Q: The target is a bacterial plasmid stabilization protein: MRYLLSFLPEVEEDAVSAYVWYEEKYKGLGEEFLRAFYASTAEIARTPNLYPKIYKNFHRKLLKRFPYAVYFLIESGAVIVYGLFHCARNPYLIQEKINNRPS

The starting minibinder is: PEAEEKFRAIIELQRKFYRILMAYLGNPDNPADALAQFSEAELREALRDAKEKSEKYRLFFFKGFIEALEIALARM

Modelled complex:
Amino acid sequence: MRYLLSFLPEVEEDAVSAYVWYEEKYKGLGEEFLRAFYASTAEIARTPNLYPKIYKNFHRKLLKRFPYAVYFLIESGAVIVYGLFHCARNPYLIQEKINNRPS
Amino acid sequence: PEAEEKFRAIIELQRKFYRILMAYLGNPDNPADALAQFSEAELREALRDAKEKSEKYRLFFFKGFIEALEIALARM
């Protein structure tokens, strides 16, 4: 059964920052980044439990081709995307950020 | 500012046609089959808007999506 997919508003801020950074490297790279992000969220929505919990009830999925990871919760037939962060970022700071994001 | 405009254009279309775009992205091996679950009217509107935004903002993001929409519509 496919899960409903939703995004916290803060995820748009996460995504725009990455998009602009890649697009400034050269045209079209930000578009490739967004494609990888949305493709990953579509994969998550099909089979969210394939991706292990890494902190409390949060699951994590790495993007292909880009050093970013999607953080999400699974609640009552829905996947809620909480964050999109660079893999080199301090994991304790990531945990703090997603704990402070209201659902 | 050009990059932010492109981002907004992609996000606007994604929000408007969320279910269609996610079905396409979630079925990379056979996206046109995944699109068959939507009505002809929905697919034609998505195609029109995707083409318009792609031309206006010089986007490559929707190229495969447009192709899949055209295939799905041709099968109807």

A: All structures and outcomes here are computational predictions about the interface, not measurements.

Q: Binder M22 rests against target Y38. What would you expect M22->Q to do to binding?

A: Probably weaken it. No reliable bound arrangement is predicted, perhaps because a polar amide suits that aromatic ring less well than methionine does.

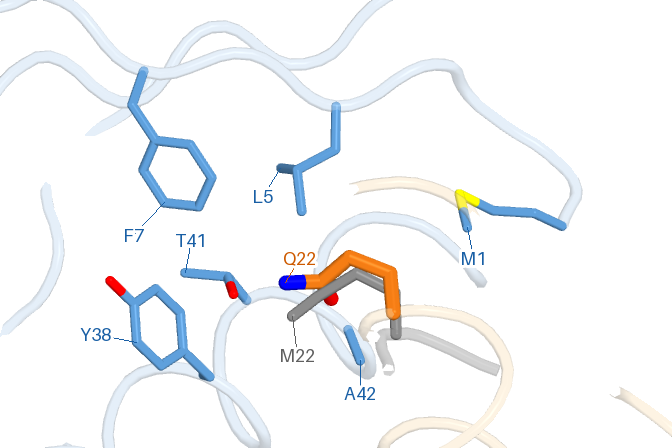
M22->Q near target L5, Y38 and A42, with the old side chain gray, the new one orange and target residues blue. Only one of the repeated predictions is pictured each time, with dashes for its possible hydrogen bonds; the discussion ignores those that don't recur across predictions.

Q: Binder F7 touches target E12, A15, V16, Y19 and L34. Does F7->W weaken binding?

A: Yes, it is predicted to. The binder's placement becomes uncertain, and the larger ring may crowd the target's helices.

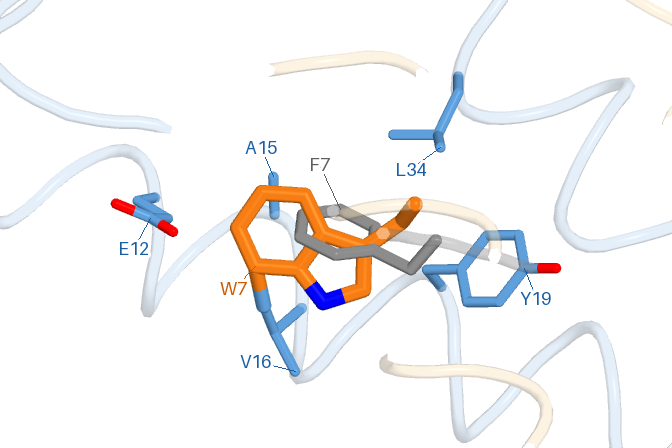
F7->W among target E12, A15, V16, Y19 and L34.

Q: Binder R15 forms a salt bridge with target E12, while binder Y18 touches target L5 and hydrogen-bonds to its backbone. Does R15->A/Y18->R reduce affinity?

A: Yes, predicted affinity decreases, with no dependable pose. Losing the charge pair or disturbing the contact with the target's strand could each be responsible.

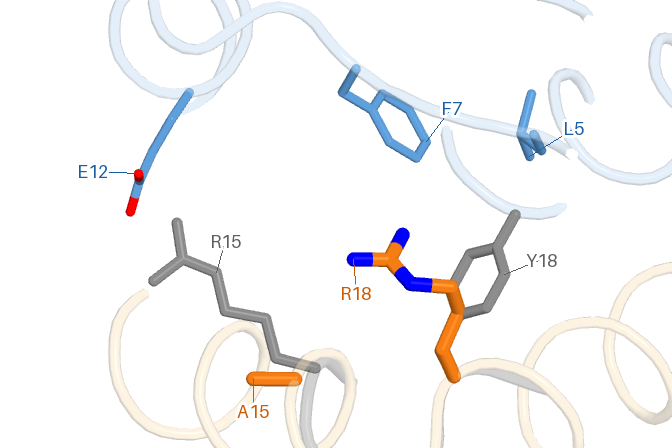
R15->A/Y18->R laid onto the earlier pose, near target L5, F7 and E12.

Q: Returning to binder F7, nestled against the target's helices, what should F7->H do?

A: Probably nothing to predicted binding strength, so the start remains the running best. The binder sits differently, however, with H7 against target V16 and V20.

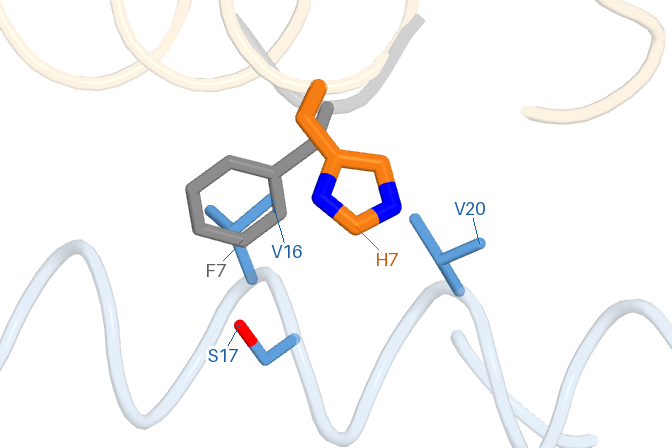
F7->H near target V16, S17 and V20, with the old binder laid onto the new pose.

Q: Does Y18->N, replacing the ring that meets target L5, weaken binding?

A: No, it greatly strengthens predicted binding and becomes the running best. N18 keeps the hydrogen bond to target L5's backbone. Binder M22 now reaches L5 too, and binder Q14 hydrogen-bonds to target Y38, though binder F61 loses touch with that ring. The shorter side chain may let its neighbors settle closer.

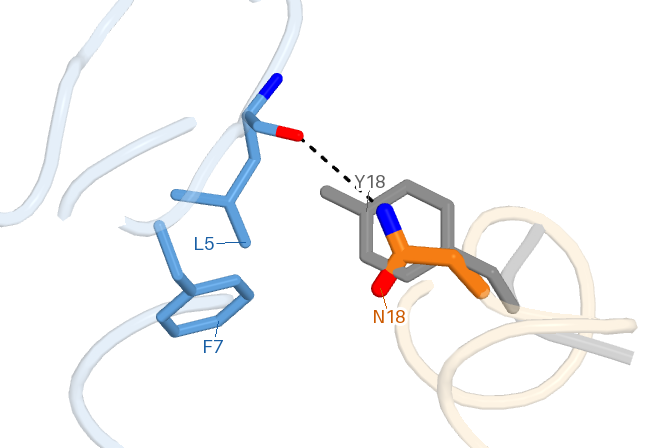
Y18->N beside target L5 and F7.

Q: L59, in the binder's loop, only grazes target E31. Does L59->Y reduce affinity?

A: Yes, computed affinity falls sharply, and no clear pose emerges. So faint an original contact does not explain the loss.

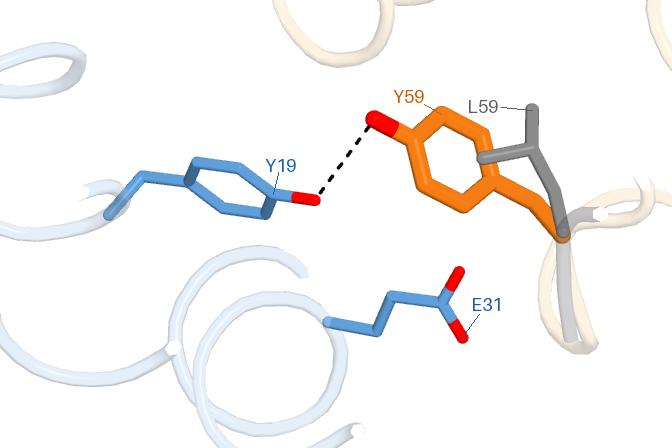
L59->Y near target Y19 and E31.

Q: Binder F60 leans on target E31 and hydrogen-bonds to it through its own backbone. What do you expect from F60->N?

A: Stronger predicted binding, making this the running best. N60 keeps the backbone bond and gives up the packing. A small polar group may suit the acidic neighbor better than a hydrophobic ring.

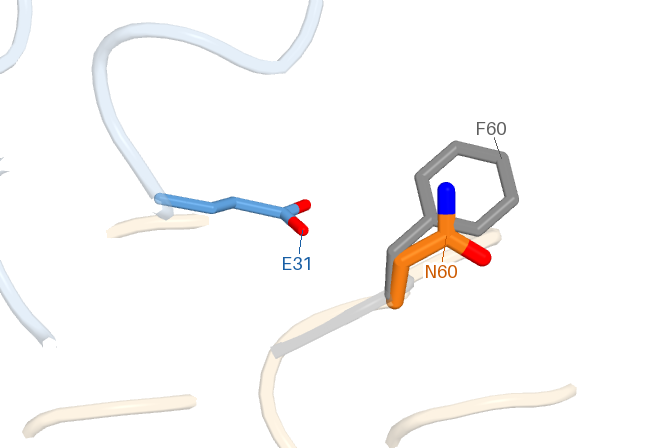
F60->N beside target E31.

Q: Binder E4 brushes target V16 and V20. Binder F61 contacts target E31, L34, R35 and Y38, with backbone hydrogen bonds to E31 and R35. Does E4->D/F61->E weaken binding?

A: Yes, severely in the prediction, leaving no trustworthy pose. Replacing a well-packed ring with a negative charge near target E31 is the likelier cause, though neither mutation is tested alone.

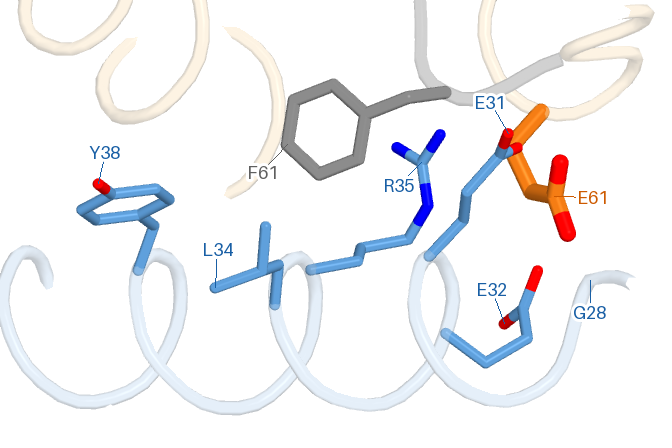
F61->E laid onto the earlier pose, near target E31, L34, R35 and Y38.

Q: Binder F62 has no consistent contact with the target. Does F62->R reduce affinity?

A: Yes, predicted affinity drops steeply and the placement is unresolved. Interface contacts cannot explain this; the phenylalanine might support the binder's own fold.

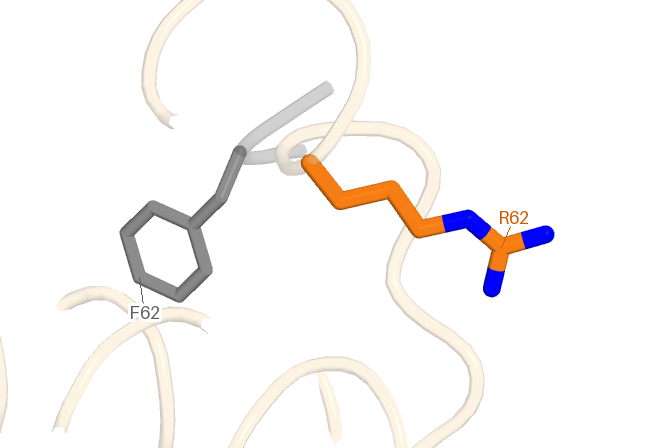
F62->R laid onto the earlier pose, with no target residue close enough to draw.

Q: Binder Q14 lies against target Y38. How would Q14->Y affect binding?

A: It is expected to weaken it greatly. Y14 still meets target Y38, but binder M22 loses that contact, and binder N18 loses its bond to target L5. The added bulk may displace these neighbors.

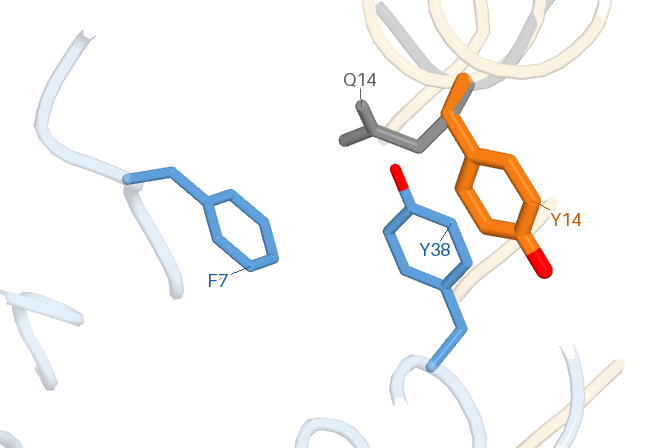
Q14->Y beside target F7 and Y38.

Q: Binder I10 touches target L34, and binder L25 touches target Y38 and A39. Does I10->F/L25->V weaken binding?

A: Yes, modelled binding is far weaker, without a settled pose. Phenylalanine may crowd one site or valine fall short at the other; this variant cannot separate them.

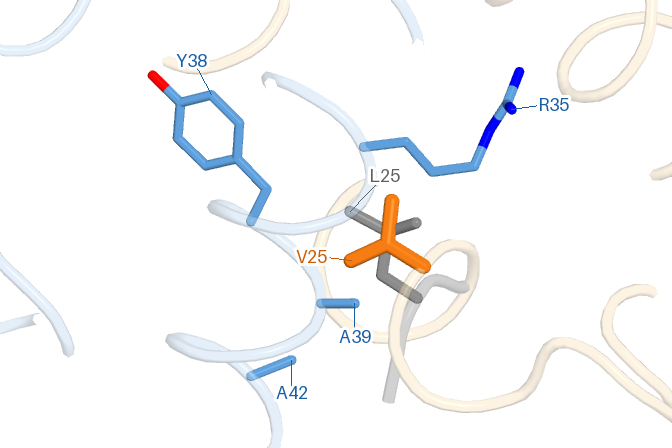
L25->V near target R35, Y38, A39 and A42.

Q: Does L59->H, at the leucine skimming target E31, reduce affinity?

A: Yes, predicted affinity is much lower, and the binder finds no convincing position. As with tyrosine, a ring may fit this loop poorly.

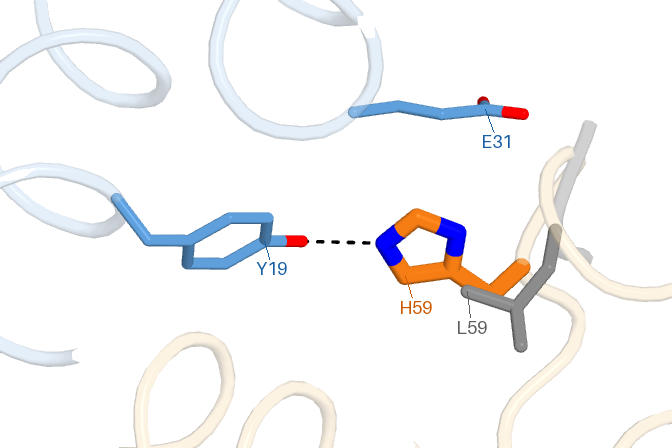
L59->H near target Y19 and E31.

Q: What would you expect from L59->F at that same light contact?

A: Much weaker predicted binding, even though F59 presses against target E31 and binder Q14 gains contact with target F7. All three rings fare badly whatever their polarity, suggesting that leucine's shape matters to the loop.

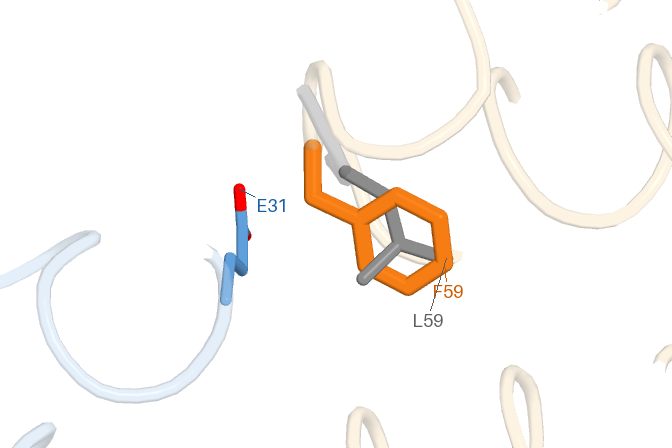
L59->F beside target E31.

Q: Binder F7 still touches target E12, A15, V16, Y19 and L34. Does F7->A weaken binding?

A: No, it strengthens predicted binding and joins the running best. A7 touches only target V16 and Y19. Binder E4 gains contact with target V16, binder K6 with target Y19, and binder R8 forms a salt bridge with target E12, while binder I11 leaves target Y38. A small side chain may let the whole helix sit more snugly.

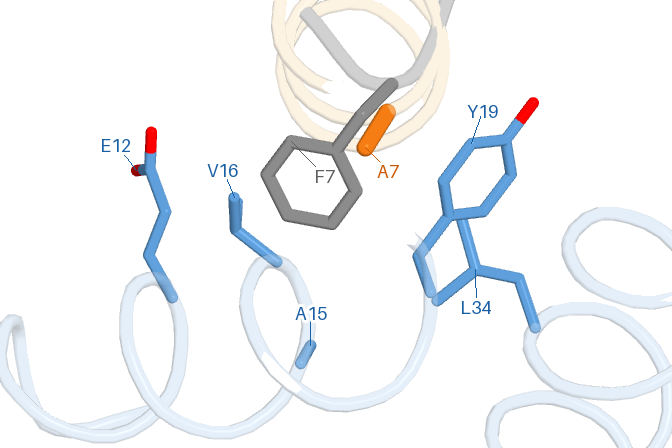
F7->A among target E12, A15, V16, Y19 and L34.

Q: Binder M22 now contacts target L5, Y38 and A42, and binder L25 contacts target Y38 and A39. Does M22->T/L25->F reduce affinity?

A: No, computed affinity increases, and both mutations carry forward. T22 touches only target A42, while F25 spans target R35, Y38 and A39. Binder I11 gains target A15 and V16, and binder N60 adds a backbone bond to target R35. The binder loses R8's salt bridge and Q14's contact with target F7. Threonine may make room for the broader ring, but neither mutation can be credited alone.

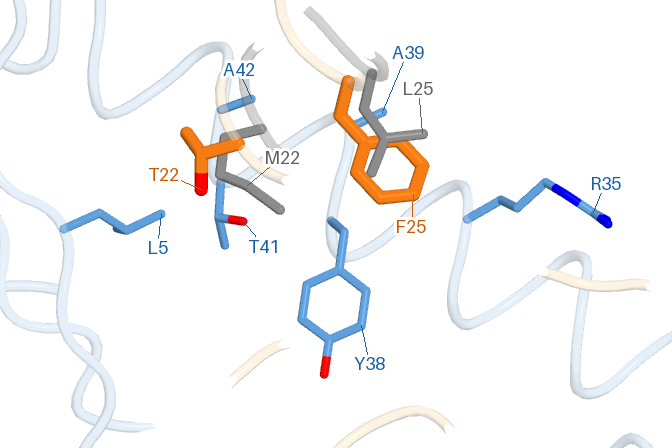
M22->T/L25->F near target L5, R35, Y38, A39 and A42.

Q: Binder G26's backbone hydrogen-bonds to target R46. Binder F61's backbone bonds to target E31, and the residue nestles among target E31, L34, R35 and Y38. What should G26->W/F61->W do?

A: Probably weaken binding, by the predictions. W26 touches target R2 and R46 but lacks the backbone bond. W61 adds a hydrogen bond to target E31 yet loses L34 and R35, and binder N60 loses both its backbone bonds. Either bulky ring may disturb the backbone's fit.

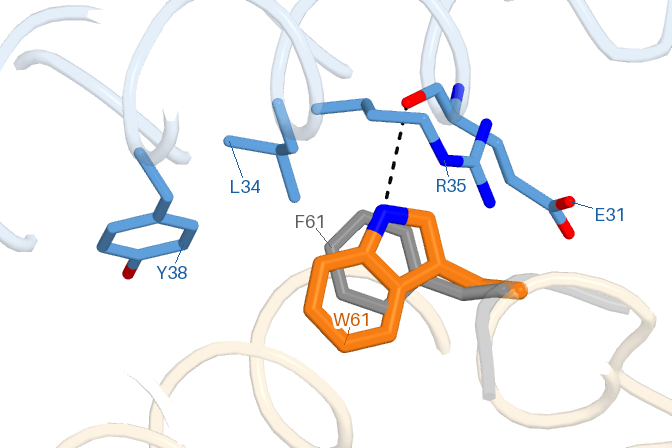
F61->W among target E31, L34, R35 and Y38.

Q: Binder A7 meets target V16 and Y19, and binder F25 covers target R35, Y38 and A39. Does A7->L/F25->R weaken binding?

A: Yes, predicted binding is far weaker, with no credible pose. Leucine may restore crowding, or arginine may be repelled by target R35; their effects are not separated.

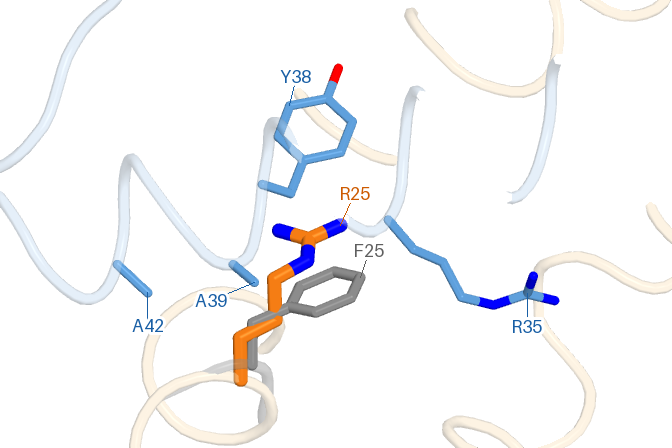
F25->R laid onto the earlier pose, near target R35, Y38, A39 and A42.

Q: Which design is best overall?

A: The one carrying F7->A/Y18->N/M22->T/L25->F/F60->N, which has a confidently modelled interface and is predicted to bind far better than the start: PEAEEKARAIIELQRKFNRILTAYFGNPDNPADALAQFSEAELREALRDAKEKSEKYRLNFFKGFIEALEIALARM

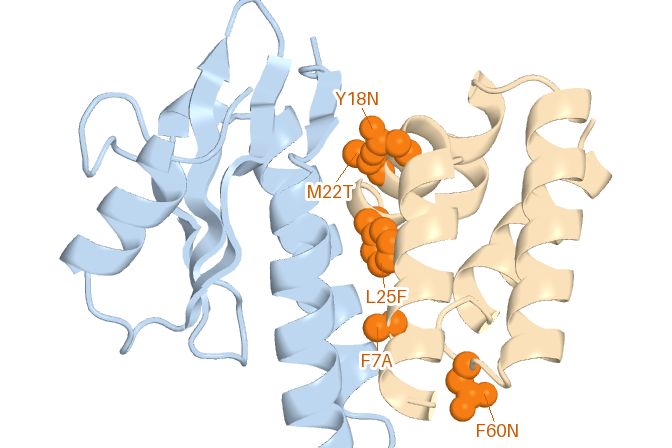
The final complex, with the target pale blue, the binder pale orange and side chains that differ from the start as orange spheres.

Q: What does this target want from a binder?

A: The predictions favor hydrophobic packing along the target helix bearing L34, R35, Y38 and A39, supplied by binder I10, F61 and F25, the last paired with a small T22. They also favor compact side chains nearby: binder A7 against target V16 and Y19, binder Q14 against target Y38, and binder N18 bonding to target L5's backbone.

Polar contacts complete the modelled interface. Binder R8 and R15 pair with target E13 and E12, respectively. The backbone at binder N60 and F61 holds target E31, with N60 also reaching target R35, while binder G26 holds target R46.

The predictions argue against tryptophan at binder position 7, tyrosine at 14, glutamine at 22, rings at 59 and arginine at 62. Paired mutations also cast doubt on charges at 25 and 61 and tryptophans at 26 and 61. Binder L59 and F62 appear worth keeping despite how little of the target they touch.